The surface this nanobody covers is rich in tyrosines, with a largely hydrophobic stretch of strands bordered by loops carrying serines and other polar residues. It belongs to a cyclophilin-like domain-containing protein from Ructibacterium gallinarum.

Target sequence: MKETNDSDNIVKITVNGHTFTAVLYDNDTAKAFKAMLPMTITMNELNRNEKYYYFDSSFPTDSTRPGTMKEGDLMLYGSSCLVLFYETFQSSYNYTKIGYIDDTAGLKNALGSGNVTVTYE

Starting nanobody: QVQLQESGGGLVQPGGSLRLSCAASGSTSSIFETGWYRQAPGKQREQVATINKAGGTNYADSVKGRFTISRDNAKNTVYLQMNSLKPEDTAVYYCNALSVEGDIGFQESWGQGTQVTVSS

Predicted starting complex, target first:
């Protein structure tokens, strides 16, 4: 039984009636992201592998090059662009880690092929 | 594609001021963030300041209160006003732009750099 502060590093992601659990990394970027929740946003489709959203505010960054982006990765591109990946692929870009979805079953189908409304809480 | 051209670098005495300009051309409507970075000899490139599409800014601690990033959308130009310059600000300053295009994805564009030298 897990009873420590799991809720402090957990985000519920709801899209098209489906719910997923993201685990946040222990970093300043993830803390700043958590502090904005709950939020419901329309995320834009990109390249059939990710959804993105521009914040008005800037976040702390610690950009690295992962090489492989994984389905369920939740990242910051630049200082204000939230990215949720739903495919696994190679990328040469730098991202700051926010979190990841631990069980991605059904994620791609729930997100669909276009822009999509997503609730983070 | 986005092309960036920096200008405004030079030699200045400590305590002086410079204004750097970064003019963008090409697919400029796809840019969501522009920033200034710097690299001193033998050091890693570091972020100095960024400005996003909504006007949100971020600054390195070492330049807060001395440097100001701003944007003129009509000219597709981003500026870095550098005041109270110190010898440790000596570096090549690079402009960068982050953009997103639906059939290409995310892109990072870099200028060639402009030298700033603060000599005591």
């Amino acid at each position: 039984m897990k009873e420590t502060n799991d809720s402090d590093n957990i985000v519920k992601i709801t899209v098209n009636g489906h719910t997923f659990t993201a685990v946040l990394y222990d970093n300043d970027t993830a803390k700043a992201f958590k502090a904005m929740l709950p939020m419901t946003i329309t995320m834009n489709e990109l390249n059939r592998n990710e959804k993105y959203y521009y914040f008005d505010s800037s976040f702390p960054t610690d950009s690295t090059r992962p090489g492989t982006m994984k389905e369920g990765d939740l990242m910051l591109y630049g200082s204000s662009c939230l990215v949720l990946f739903y495919e696994t692929f190679q990328s040469s870009y730098n991202y700051t880690k926010i979190g990841y979805i631990d069980d991605t079953a059904g994620l791609k189908n729930a997100l669909g092929s276009g822009n999509v409304t997503v609730t983070y809480e | 594609q986005v092309q960036l051209q920096e200008s405004g670098g030079g030699l200045v005495q400590p305590g002086g001021s410079l204004r750097l300009s970064c003019a963008a051309s090409g697919s400029t409507s796809s840019i969501f963030e522009t920033g200034w970075y710097r690299q001193a000899p033998g050091k890693q490139r570091e972020q100095v300041a960024t400005i996003n599409k909504a006007g949100g800014t971020n600054y390195a601690d070492s330049v807060k209160g001395r440097f100001t990033i701003s944007r003129d959308n009509a000219k597709n130009t981003v500026y870095l006003q550098m005041n109270s310059l110190k010898p440790e600000d000596t570096a090549v300053y690079y402009c960068n732009a982050l953009s997103v295009e639906g059939d290409i994805g995310f892109q990072e564009s870099w200028g060639q750099g402009t030298q700033v030298t603060v000599s005591s």

Every structure and outcome here is computed, and none is measured. Residues are numbered sequentially along each chain, without an antibody numbering scheme. Each mutant is built on and compared with the working design, the best one so far.

## Mutant 1: I104F

By the model's reckoning, the I104F mutant binds about as well as the starting design. In CDR3, isoleucine only grazes the target's N47, and phenylalanine does the same, so the ring probably finds little to bury against. The binder's N52 gains a hydrogen bond to target S58, but the change is not kept.

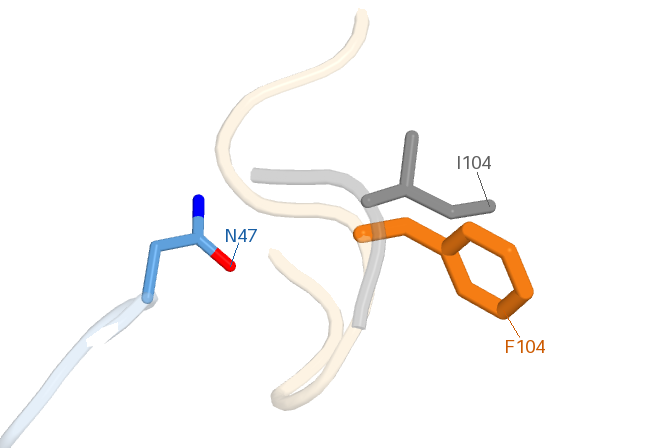
I104F, with the old side chain in gray, the new one in orange and the target's N47 in blue. Here and below, any dashes link polar atoms that lie close in one sampled model; some don't hold up in repeat predictions, and the text doesn't count them.

## Mutant 2: L98G and G105S

Once L98G and G105S are made, the binder is predicted to grip far more loosely. In CDR3, L98 rests on target Y77, while G105 skims target L46 and N47. The mutant cannot be placed reliably. Losing the leucine's hydrophobic surface could be responsible, as could losing glycine's flexibility at 105. Both changes are dropped.

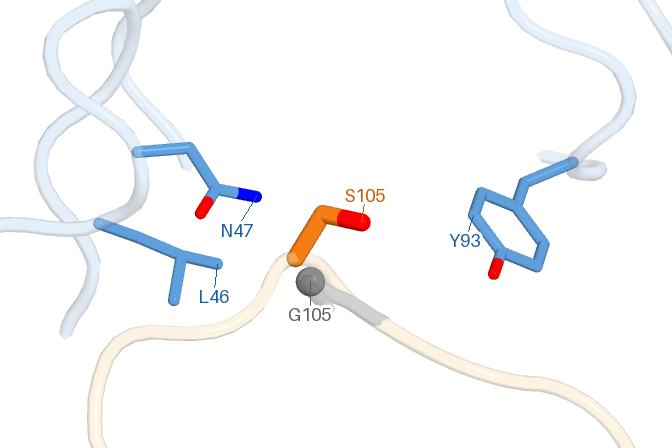
G105S beside the target's L46, N47 and Y93.

## Mutant 3: V100L

V100L renders the binder stickier in the prediction. This CDR3 position leans on target L46 and Y52 before and after, and the longer leucine may fill the space between them better. Elsewhere, binder N52 gains a hydrogen bond to target S58, and binder F32 loses contact with target C81. This becomes the working design.

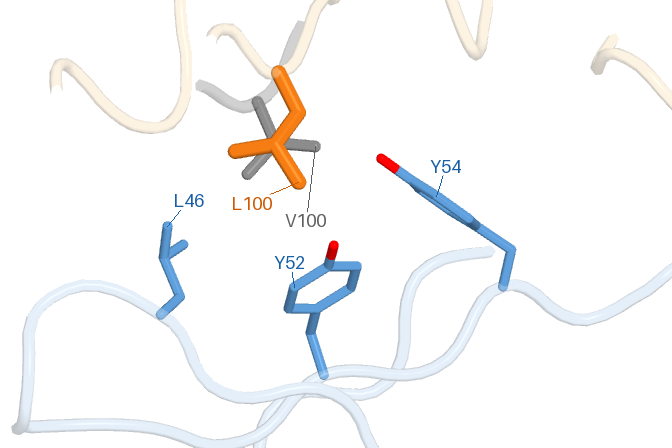
V100L with the target's L46, Y52 and Y54.

## Mutant 4: L98M and F106Y

After L98M and F106Y, the binder is expected to hold on more tightly. Methionine keeps the contact with target Y77 and also reaches G78. At 106, the ring stays against target L46, Y77 and Y93, gives up C81, V83 and a backbone hydrogen bond to Y93, and gains hydrogen bonds to E50 and Y95.

Tyrosine's hydroxyl seems to suit those polar partners, though the credit cannot be split between the changes. Binder L100 also gains a backbone hydrogen bond to target Y54. Both changes join the working design.

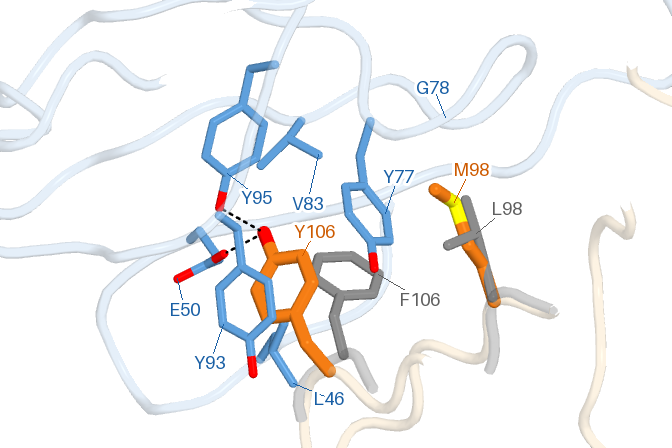
F106Y and L98M among target residues including E50, Y77, G78 and Y95.

## Mutant 5: E33L and Y106V

For predicted binding, E33L with Y106V is highly detrimental, leaving no trustworthy bound structure. E33, in CDR1, normally hydrogen-bonds to target S80 and the backbone of S79, while Y106 bonds to target E50 and Y95. Neither hydrophobic replacement can make those side-chain bonds, so either could be at fault. Both are discarded.

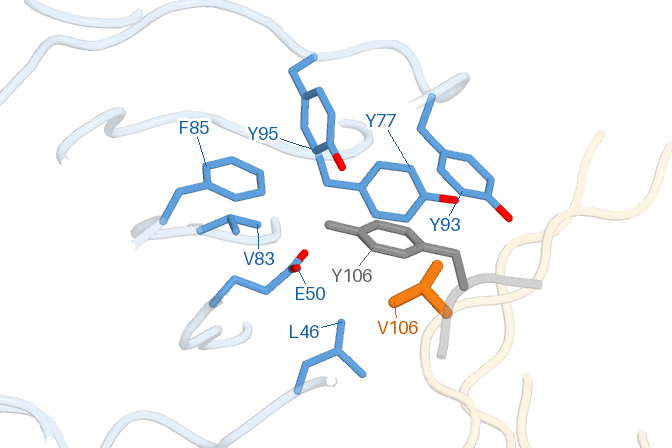
Y106V laid onto the earlier design's pose, near target L46, E50, Y77, Y93 and Y95.

## Mutant 6: N58L and M98L

The model rates the mutant carrying N58L and M98L a weaker binder. In CDR2, leucine 58 settles against target F59, which asparagine only brushed. Leucine 98 keeps target Y77 but loses G78. That hints that methionine's reach matters, although the CDR2 change may carry its own cost. The working design stands.

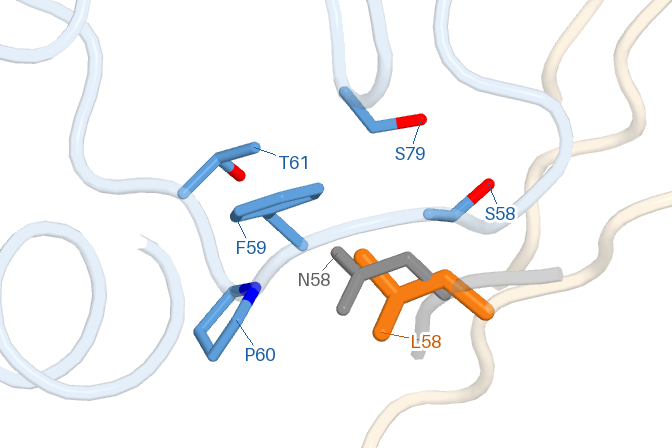
N58L beside the target's S58, F59, P60, T61 and S79.

## Mutant 7: F32K

With F32K in place, the computed grip is far looser. The CDR1 phenylalanine nestles against target Y54, Y77 and C81, and with lysine there is no dependable placement of the binder. A flexible, charged side chain is probably a poor substitute for a ring in this hydrophobic spot. F32 stays.

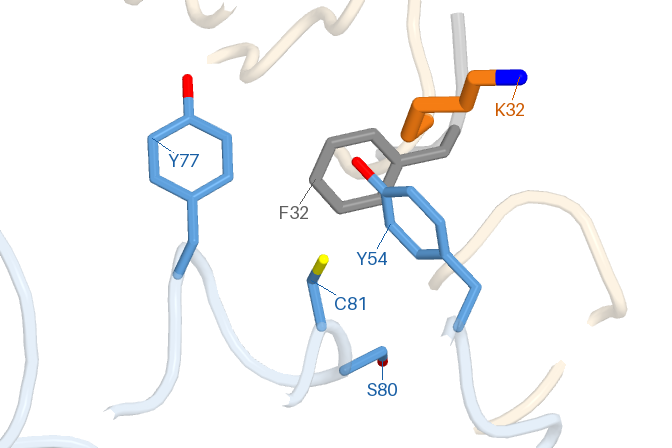
F32K with the target's Y54, Y77, S80 and C81.

## Mutant 8: E101R and Y106I

E101R and Y106I make the modelled binder less sticky. In CDR3, E101 has only glancing contact with target L46 and Y52, and arginine finds no lasting partner. Isoleucine 106 still meets target L46, Y77 and Y93, and bonds to Y93 through its backbone. The hydrogen bonds to target E50 and Y95 vanish, however, which plausibly explains the decline. Neither change is kept.

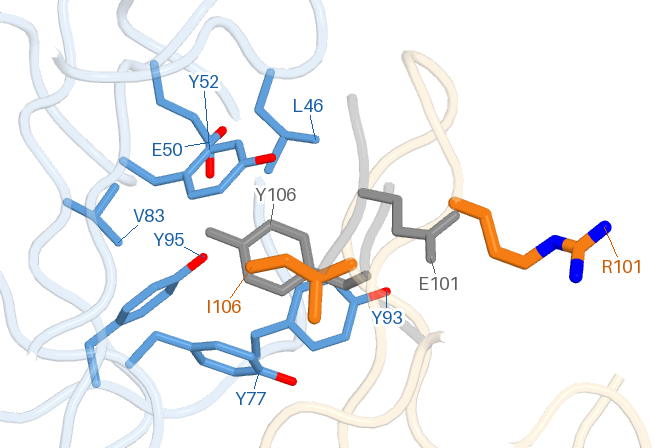
Y106I and E101R near target residues including L46, E50, Y52 and Y95.

## Mutant 9: M98F and E101V

After M98F and E101V, the binder is predicted to hold on much more loosely. Phenylalanine touches target Y77 and G78 just as methionine does, and valine 101 makes no consistent contact. Meanwhile, binder Y106 loses its packing against target E50 and its hydrogen bond to Y95. A rigid ring at 98 may nudge CDR3 out of position, but the valine could contribute too. Both are set aside.

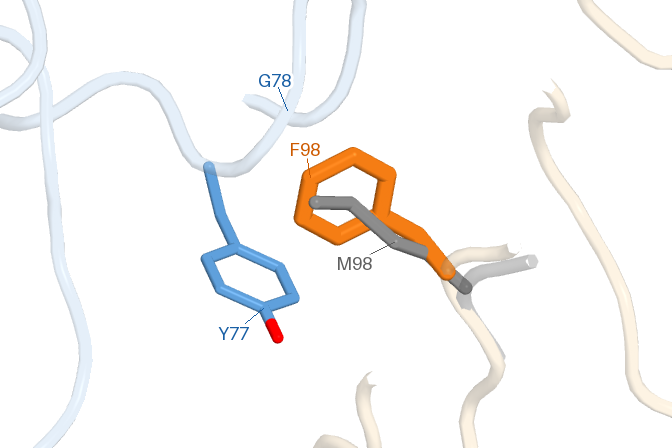
M98F beside the target's Y77 and G78.

## Mutant 10: M98I and Y106F

For computed binding, M98I with Y106F is strongly detrimental. Isoleucine retains target Y77 but not G78. Phenylalanine returns toward target C81 and V83, with no hydroxyl to offer E50 or Y95, and binder L100 loses its backbone bond to target Y54. Much of what mutant 4 gained is undone, though each change's share is unknown. M98 and Y106 stay.

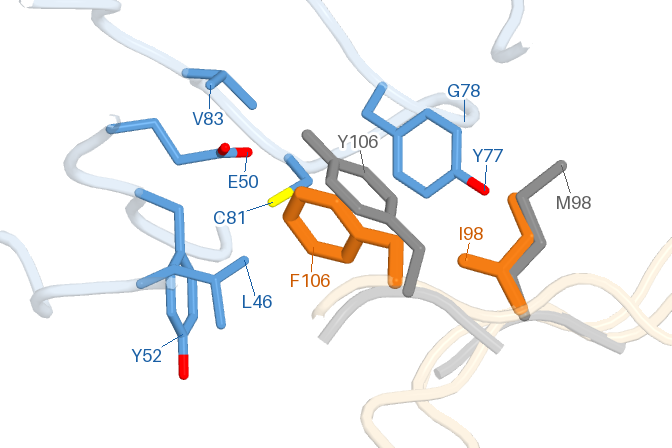
Y106F and M98I among target residues including E50, Y77, G78, C81 and V83.

## Mutant 11: E33F and N52P

By the model's estimate, E33F with N52P gives a far weaker binder, one it cannot position with confidence. N52, in CDR2, normally hydrogen-bonds to target S58, S80 and the backbone of D56, while E33 engages target S79 and S80. Neither new side chain can supply such bonds, and proline may also distort CDR2. Neither change goes forward.

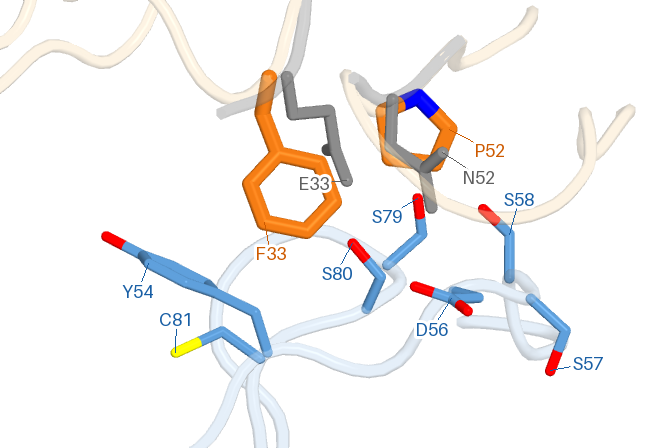
E33F and N52P laid onto the earlier design's pose, near target D56, S58, S79 and S80.

## Mutant 12: N58M and L100G

Once N58M and L100G are made, the expected grip is much looser. Methionine 58 stays as peripheral as asparagine. Glycine 100 gives up leucine's contacts with target L46, Y52 and Y77, and the backbone bond to Y54 fades to a light touch. Lost hydrophobic bulk and a floppier CDR3 look the likelier causes. The working design is unchanged.

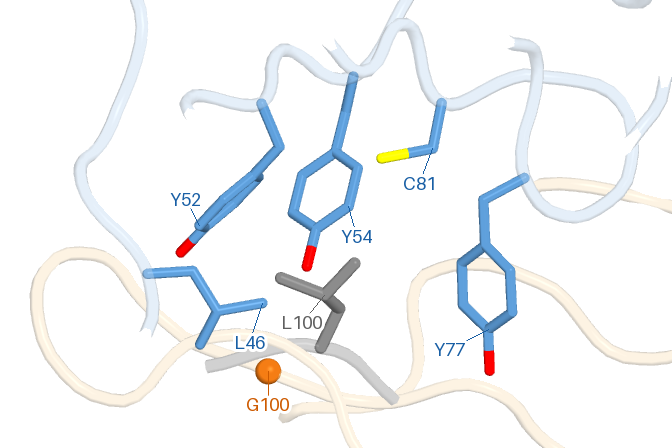
L100G with the target's L46, Y52, Y54, Y77 and C81.

## Mutant 13: N58A and L100I

N58A and L100I render the binder stickier in the model. Isoleucine keeps target L46 and Y52, loses Y77, and presses against Y54 in place of the backbone bond. Alanine 58 makes only faint contact, but new hydrogen bonds link the binder's framework Q47 to target S79, and binder E33 to the backbone of target S80.

A smaller residue at 58 may let that loop settle closer, or isoleucine's branching may fit better. Both changes enter the working design.

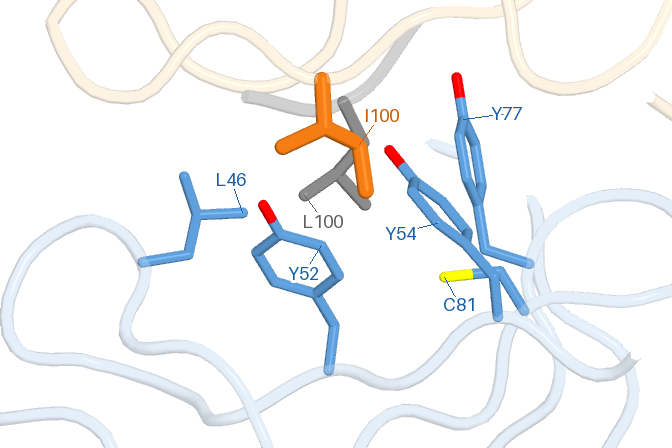
L100I with the target's L46, Y52, Y54, Y77 and C81.

## Mutant 14: M98P

For predicted binding, M98P is very damaging. Proline touches target Y77 but misses G78. Although some contacts appear elsewhere, binder Q47, N52 and Y106 lose hydrogen bonds to target S79, S80 and Y95, respectively. Such scattered losses suggest that proline's constrained backbone shifts how the nanobody sits. M98 is retained.

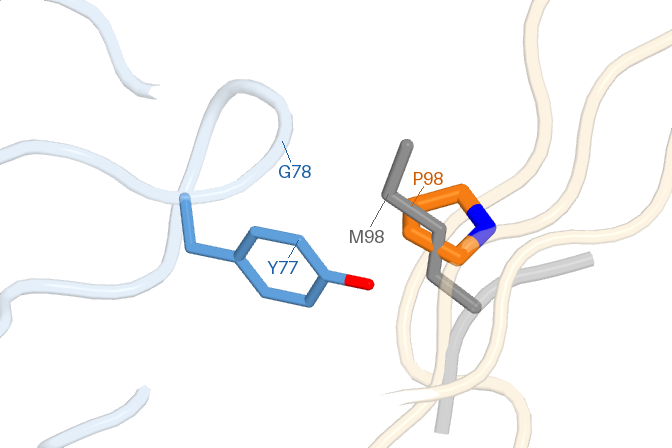
M98P beside the target's Y77 and G78.

## Mutant 15: N52V and Y106M

The model judges the mutant with N52V and Y106M a weaker binder. Valine lies against target D56 and S57 without asparagine's hydrogen bonds. Methionine fills much of the tyrosine's site but forms no hydrogen bond to target E50 or Y95. Both trade polar bonding for hydrophobic contact, apparently at a net cost, and neither is adopted.

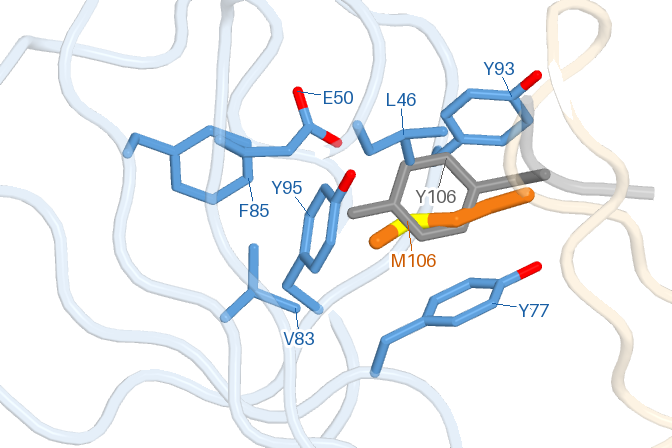
Y106M among target residues including L46, E50, Y77, Y93 and Y95.

## Mutant 16: F32L and T57V

With F32L and T57V, the predicted grip is far looser, and no reliable complex emerges. T57, in CDR2, only brushes target S58, whereas F32 sits against target Y54, Y77 and C81. The missing ring is therefore the likelier cause, suggesting that hydrophobicity alone is not enough at 32, though T57V cannot be cleared. Both changes are dropped.

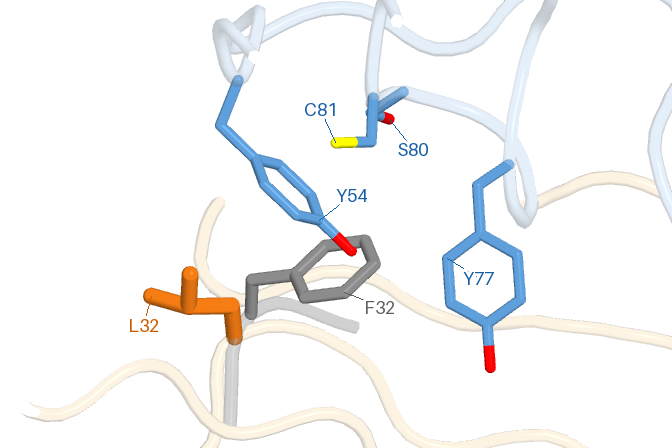
F32L with the target's Y54, Y77, S80 and C81.

## What this target wants

The best design overall is mutant 13, which differs from the start by N58A, L98M, V100I and F106Y. It has a confidently modelled interface and is predicted to bind far better than the starting nanobody.

Final sequence: QVQLQESGGGLVQPGGSLRLSCAASGSTSSIFETGWYRQAPGKQREQVATINKAGGTAYADSVKGRFTISRDNAKNTVYLQMNSLKPEDTAVYYCNAMSIEGDIGYQESWGQGTQVTVSS

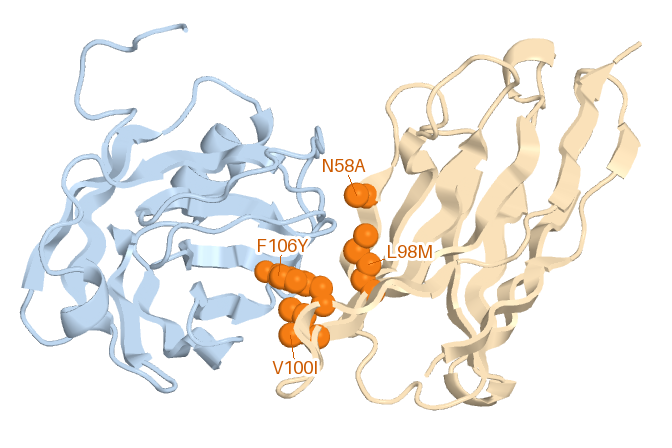
The final complex, with the target in pale blue, the binder in pale orange and side chains that differ from the start as orange spheres.

The predictions favor hydrophobic side chains over the target's L46, Y52, Y54 and Y77. On the binder, that means phenylalanine at 32, flexible methionine at 98 and a branched residue larger than valine at 100. At 106 they favor tyrosine, which combines ring packing with hydrogen bonds to target E50 and Y95.

Along the target's serine-bearing loops, they favor keeping the binder's polar E33 and N52, supported by Q47 and T50. Alanine is acceptable at binder position 58, and extra bulk at 104 brings no gain.

They argue against a lysine at 32, glycine at 98 or 100, proline at 98, and hydrophobic substitutes that remove the hydrogen bonds at 33, 52 or 106. The evidence is firmest for F32K, M98P, V100L and I104F, each made alone; the other preferences are inferred from paired changes and modelled contacts.